The target is a bacterial deoxyuridine 5'-triphosphate nucleotidohydrolase.

Target sequence: MEQKQVKLMDIALARSGDKGNGSNVGVIARSPEIYAFLDKELTAARVADHFSEIALGGVTRYDLPNLNAFNFLLEESLGGGGTETLITDAQGKVHGLALLHMEVNIDESLLSTIKHD

Starting minibinder sequence: QSMKERHEEYSEAVLDEFLRRLEEIDARIAELIANGEDASAAEAELDALDNEFNDFLSQAAEMQELLNQ

Predicted complex (target, then binder):
Amino acid sequence: MEQKQVKLMDIALARSGDKGNGSNVGVIARSPEIYAFLDKELTAARVADHFSEIALGGVTRYDLPNLNAFNFLLEESLGGGGTETLITDAQGKVHGLALLHMEVNIDESLLSTIKHD
Amino acid sequence: QSMKERHEEYSEAVLDEFLRRLEEIDARIAELIANGEDASAAEAELDALDNEFNDFLSQAAEMQELLNQ
């Protein structure tokens, strides 16, 4: 099986918004097979590493397997700089976009499971 | 039909509608940009949809936690 490096945006959709003292990033896998892959690869710990300068309060992953989706809660204000954050809708969207640029290695066969209209 | 099954069916329907609306708004934004037209109103619609969907995902996650107890 050939591994291929892709960005998360190639295999999932992500949307984010602000939630009080943090932000949420919803991730929807583009197929059930990709959901099973992300279930193993897109862990809360890996997301926390990706956001290490932002998610100072940690990252929690909530599983929505019937939707092939995850909801990540990024907690930003464990005293590190939450009061200096210039909170706007644009900043919430930056977290979703930043997650979509995360790189993963996936079996090339899983890319063929993505349906196109 | 159990409460968990009803929640899952409802959540799947809401997600399907969200994805349909997303596709429509994305296509409209892409068309406006391709024509050199102002897309700011459609982009505001997308922002509102994202907020609605994030609220939905948070509520679905909370309901999933309760149903698993």

All structures and binding outcomes here are computed predictions, not experimental measurements.

## Variant 1

Problem: The starting binder is our first template, the design to beat. Its Leu22 rests against target Arg15, and its Ala60 just reaches target Leu64. Is the L22F/A60V variant predicted to bind more tightly?

Solution: Yes, and it becomes the template. Phe22 stays against Arg15 while Val60 packs against Leu64. Binder Ser11 also gains a hydrogen bond to target Asn66, and binder Asn54 bonds to more of the target backbone. Fuller nonpolar contact probably helps, though neither mutation is tested alone.

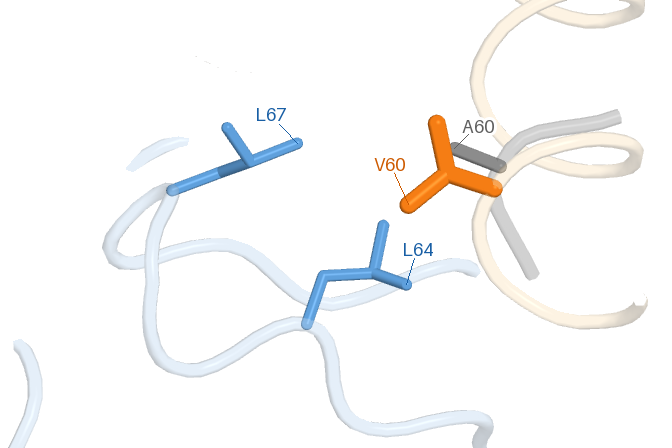
A60V beside target Leu64 and Leu67, with the old side chain gray, the new one orange and target residues blue. Dashes in these pictures mark polar contacts in a single prediction; the discussion ignores those that don't recur across predictions.

## Variant 2

Problem: Binder Ser11 hydrogen-bonds to target Asn66, Leu15 meets target Leu67, and Asp47 and Asp55 form salt bridges with target Lys93 and Lys19. Would swapping the template for S11Y/L15V/D47E/D55W improve predicted binding?

Solution: No, it is a large setback. The variant cannot be placed reliably on the target, so there are no contacts to explain why.

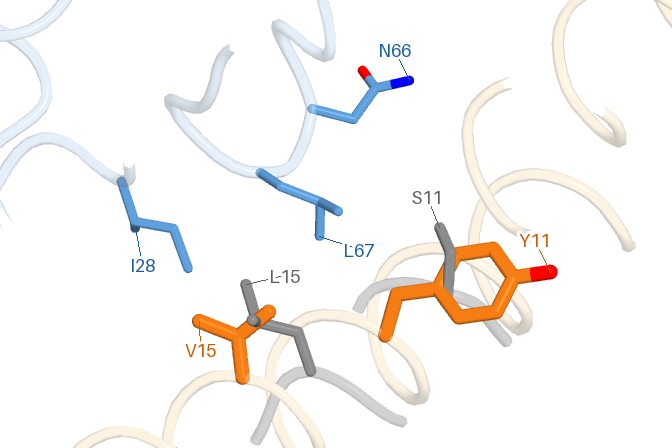
L15V and S11Y near target Ile28, Asn66 and Leu67.

## Variant 3

Problem: N54L replaces an asparagine that touches target Ser16 and Asn24 and hydrogen-bonds to the backbone of target Arg15 and Gly26. A colleague expects weaker binding. Do you agree?

Solution: Predicted binding is stronger, and N54L joins the template. Leu54 gives up the hydrogen bonds but still lies against Ser16 and Asn24. Burying an amide means stripping away its water, and those bonds may not repay the cost; leucine fills similar space without that penalty.

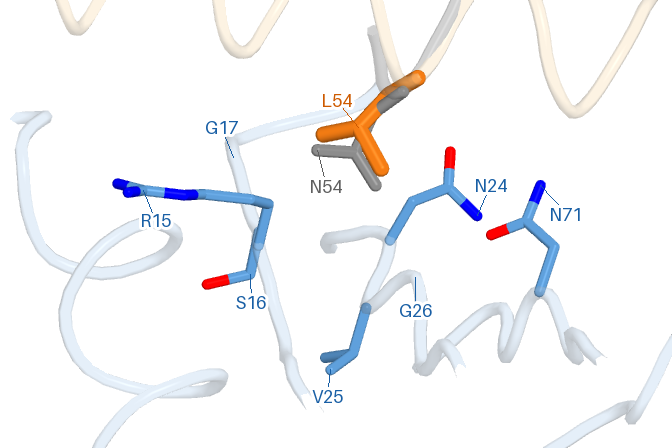
N54L among target Arg15, Ser16, Asn24 and Gly26.

## Variant 4

Problem: Binder Leu46 grazes target Arg15, and Leu54 sits against target Ser16 and Asn24. Does the L46F/L54R variant bind more tightly than the template?

Solution: No, predicted binding is far weaker, and no dependable binding arrangement emerges. Arg54 might be crowded, or repelled by target Arg15, but L46F could also be responsible.

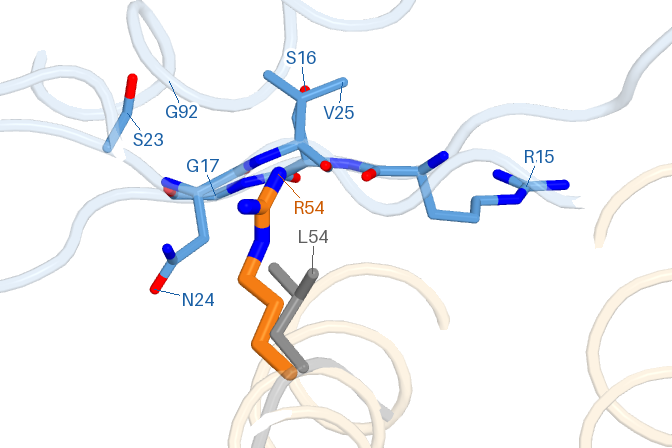
L54R laid onto the template's pose, near target Arg15, Ser16 and Asn24.

## Variant 5

Problem: Binder Ser11 bonds to target Asn66, and Glu12 touches target Leu67. Binder Leu19 skims target Leu13 and Ile28, as Ser58 does target Lys19 and Asn71. Would S11V/E12L/L19W/S58Y improve our design?

Solution: No, the prediction is much worse. Val11 now meets Leu67, Trp19 meets Leu13 and Ile28, and Tyr58 meets target Lys19 and Asn24. However, binder positions 8, 11 and 64 lose their hydrogen bonds to Asn66, which may outweigh the added packing.

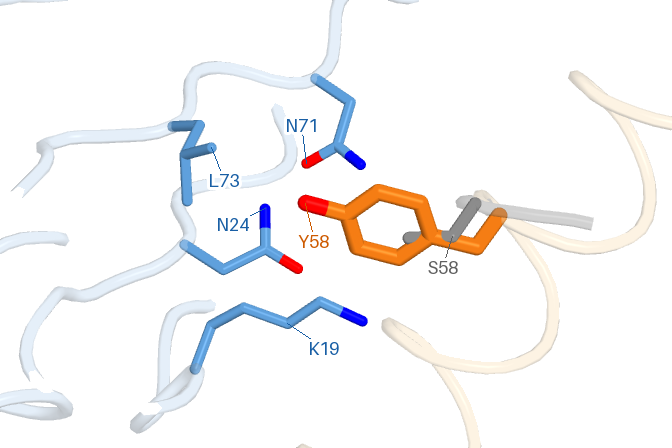
S58Y near target Lys19, Asn24 and Asn71.

## Variant 6

Problem: F53H/L54A alters binder Phe53, which lies against target Arg15 and Ile28, and Leu54, against target Ser16 and Asn24. Is it true, as my colleague thinks, that binding weakens?

Solution: Yes, the prediction agrees. His53 only brushes Arg15 and Ile28, and Ala54 scarcely reaches target Gly17 and Asn24. Together, the smaller side chains probably leave this patch underfilled.

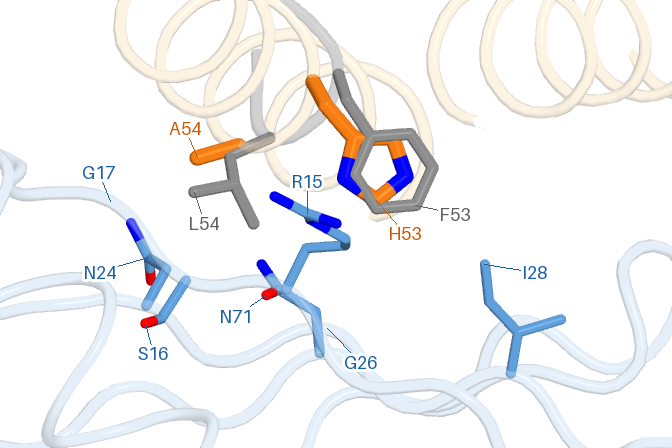
L54A and F53H near target Arg15, Gly17, Asn24 and Ile28.

## Variant 7

Problem: L54F enlarges the binder side chain that contacts target Ser16 and Asn24. Does this variant bind more tightly?

Solution: No, modelled binding is weaker. Phe54 keeps both contacts and adds target Arg15 and Val25, but binder Glu8 loses its backbone hydrogen bond to target Asn66, and Glu12 leaves target Leu67. The ring may shift the binder at the expense of contacts elsewhere.

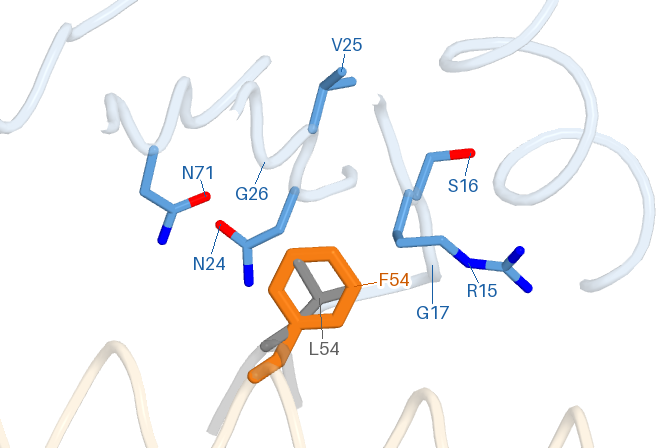
L54F among target Arg15, Ser16, Asn24 and Val25.

## Variant 8

Problem: Asp16, on the binder's first helix, has no lasting contact with the target. Would swapping the template for D16A be an improvement?

Solution: No, it is a lateral change in predicted binding, so the template stays. Ala16 does not engage the target either, which likely explains the result.

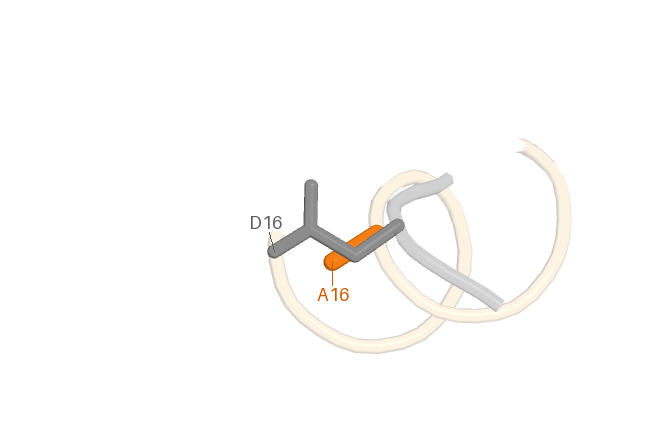
D16A, with no target residue close enough to draw.

## Variant 9

Problem: Binder Ser11 bonds to target Asn66, Phe22 and more lightly Leu46 touch target Arg15, and Leu54 meets target Ser16 and Asn24. My colleague expects S11D/F22Y/L46V/L54F to bind more poorly. What is your opinion?

Solution: Predicted binding is indeed far poorer. Tyr22 holds on to Arg15 and Phe54 spreads across more of the target, but binder positions 8 and 11 lose their hydrogen bonds to Asn66. L54F alone costs less, suggesting that the other mutations add to the loss.

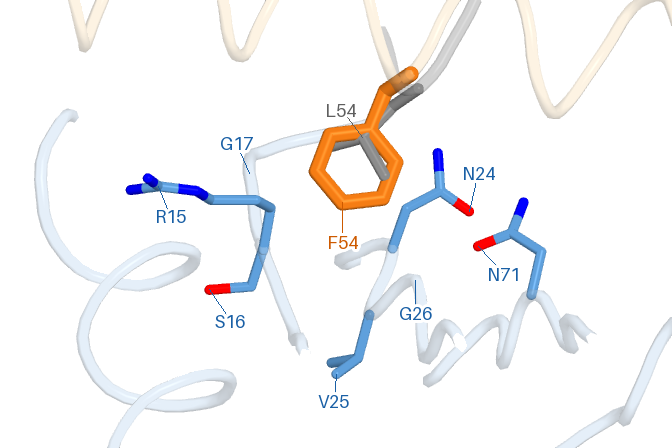
L54F near target Arg15, Ser16, Asn24, Val25 and Gly26.

## Variant 10

Problem: Binder Asp50 forms a salt bridge with target Arg15, which Leu46 grazes. Binder Phe56 covers target Leu67, and Ala61 just reaches target Tyr62 and Leu64. Does L46G/D50N/F56H/A61M bind more tightly?

Solution: No, computed binding is much weaker. Met61 gains packing and Asn50 bonds to the backbone of target Ser16, but the salt bridge disappears, and Gly46 and His56 fall out of contact. Those losses may dominate, and glycine may also loosen the second helix.

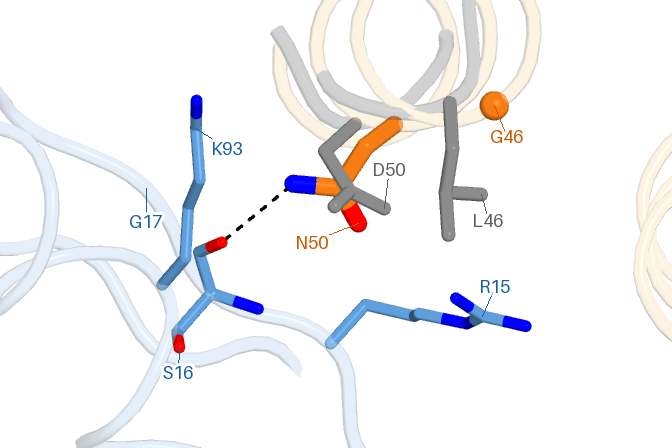
D50N and L46G near target Arg15, Ser16 and Lys93.

## Variant 11

Problem: Binder Phe22 leans on target Arg15, and Phe56 on target Leu67. Would adopting F22A/F56Y improve our design?

Solution: No, it is a major predicted setback. Neither new residue keeps a steady contact. Binder Phe18 now meets Arg15, but binder Phe53 and Val60 lose Arg15 and Leu67, respectively. One or both original rings probably support the surrounding packing.

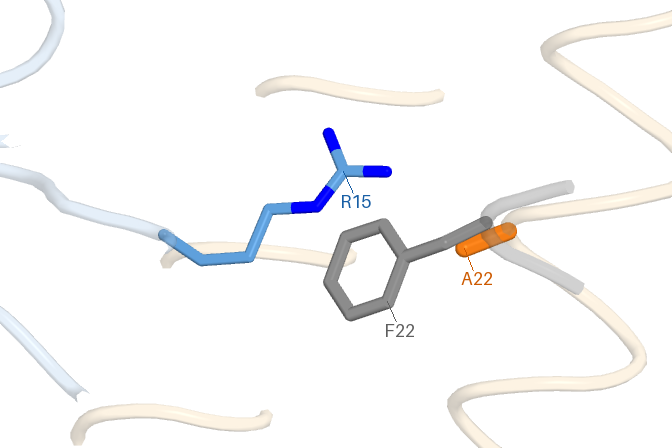
F22A beside target Arg15.

## Variant 12

Problem: E65K reverses a charge near the end of the binder's second helix, where Glu65 has no regular target partner. Does binding suffer, as my colleague suspects?

Solution: No, predicted binding is comparable, and the template is unchanged. Lys65 also finds no partner, so the sign of this charge seems to matter little.

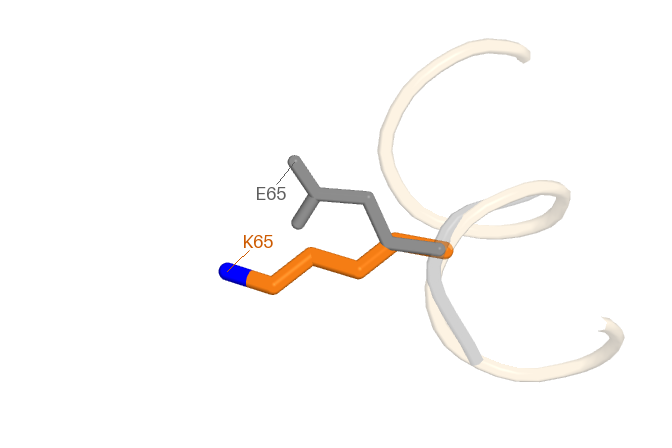
E65K, with no target residue near enough to show.

## Variant 13

Problem: Binder Phe22 touches target Arg15, and Asp26 pairs with its charge. Binder Leu19 skims target Leu13 and Ile28, while Leu54 meets target Ser16 and Asn24. Does L19F/F22Y/D26M/L54H bind more tightly?

Solution: No, predicted binding is far weaker. The modelled complex is too uncertain to read contacts from, and no single mutation can be blamed.

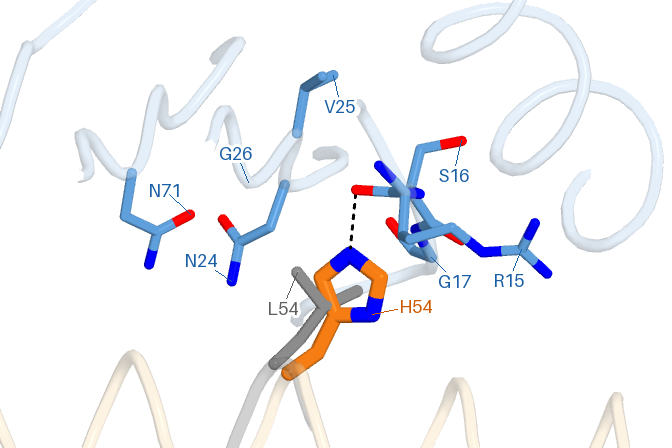
L54H near target Arg15, Ser16 and Asn24.

## Variant 14

Problem: Binder Glu8 makes a backbone hydrogen bond to target Asn66, and Leu57 rests against target Leu64 and Asn71. Would E8D/L57R improve on the template?

Solution: No, predicted binding drops sharply. Arg57 hydrogen-bonds to Asn71 and touches target Gly26 and Leu64. Yet binder positions 8 and 11 lose their bonds to Asn66, and binder Asp26 loses its salt bridge to target Arg15. A charge beside nonpolar Leu64 may be costly, though the shorter Asp8 could contribute.

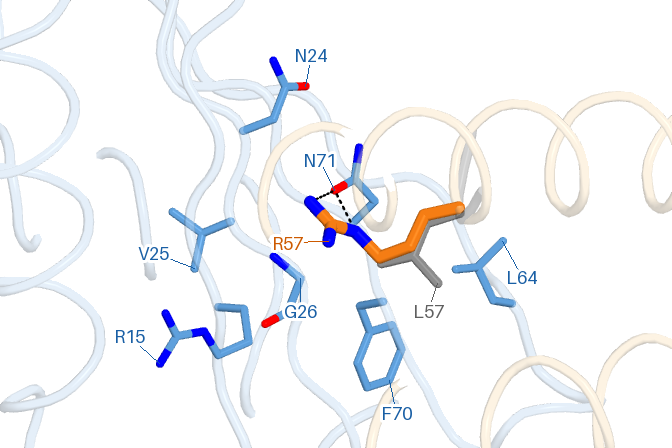
L57R near target Gly26, Leu64 and Asn71.

## Variant 15

Problem: Binder Glu12 touches target Leu67, Phe22 meets target Arg15, Leu54 meets target Ser16 and Asn24, and Ala61 brushes target Tyr62 and Leu64. Is E12D/F22I/L54F/A61G the weaker binder my colleague expects?

Solution: Yes, by a wide predicted margin. Ile22 retains Arg15, but Asp12 and Gly61 make only glancing contacts. Phe54 again touches more of the target while hydrogen bonds to target Asn66 vanish, consistent with the ring displacing the binder.

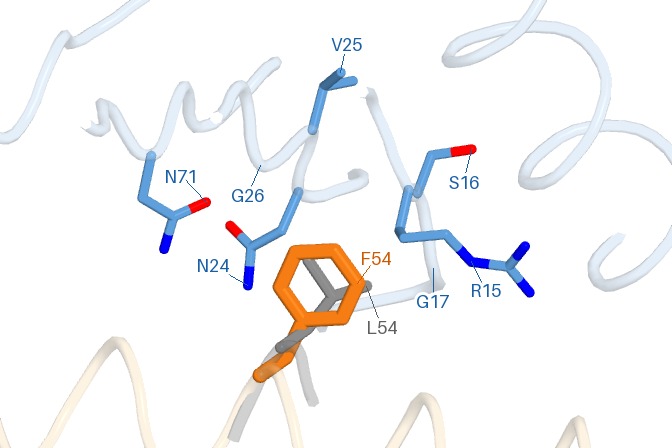
L54F beside target Arg15, Ser16, Asn24, Val25 and Gly26.

## Variant 16

Problem: Binder Glu12 touches target Leu67, while Glu17 has no steady partner. Binder Leu57 meets target Leu64 and Asn71, and Ala61 grazes target Tyr62 and Leu64. Does E12Q/E17Q/L57F/A61I bind more tightly?

Solution: Yes, predicted binding is tighter, and all four mutations are kept. Phe57 lies across target Gly26, Ile28, Leu64 and Ala69, and Ile61 settles against Tyr62 and Leu64. Gln12 adds a hydrogen bond to the backbone of target Asn66, while Gln17 remains out of contact. Binder Gln64 moves its bond from Asn66 to the backbone of target Asp63. Better coverage of the target's nonpolar strand surface plausibly helps, but the credit cannot be divided.

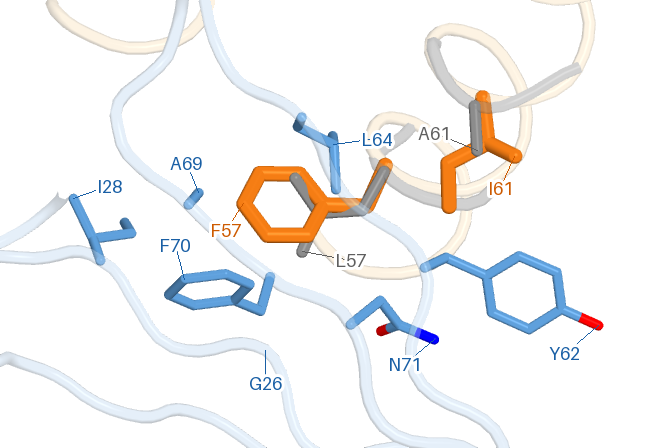
L57F and A61I near target Gly26, Ile28, Tyr62, Leu64 and Ala69.

## What the target wants

The best design is variant 16, predicted to bind far better than the start. It carries E12Q, E17Q, L22F, N54L, L57F, A60V and A61I.

Final sequence: QSMKERHEEYSQAVLDQFLRRFEEIDARIAELIANGEDASAAEAELDALDNEFLDFFSQVIEMQELLNQ

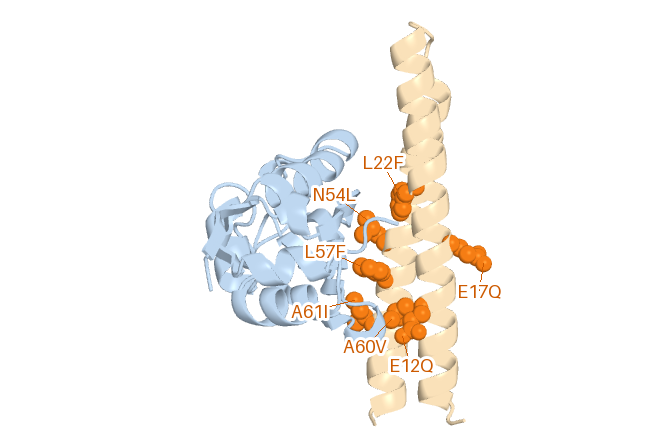
The final complex, with the target pale blue, the binder pale orange and side chains that differ from the start as orange spheres.

The predictions favor a nonpolar face on the binder's second helix. Phe53, Phe57, Val60 and Ile61 cover the target's strands around Ile28, Tyr62 and Leu64, while binder Phe56, joined by Leu15 from the first helix, covers target Leu67. Binder position 54 offers the clearest lesson, because it is varied alone: medium-sized, nonpolar leucine is favored over both asparagine and phenylalanine.

Around this core, the favored design flanks target Arg15 with binder Phe22 and Phe53, and places acidic Asp50 and Asp47 opposite target Arg15 and Lys93. Binder Glu8, Ser11 and Gln12 hold target Asn66 through hydrogen bonds.

The predictions disfavor variants that trade away the first helix's bonds to Asn66 for extra packing, replace the phenylalanines at binder positions 22, 53 or 56, or put arginine at 54 or 57, although most of that evidence comes from combined mutations. Charge changes outside the interface, at binder positions 16 and 65, make little predicted difference.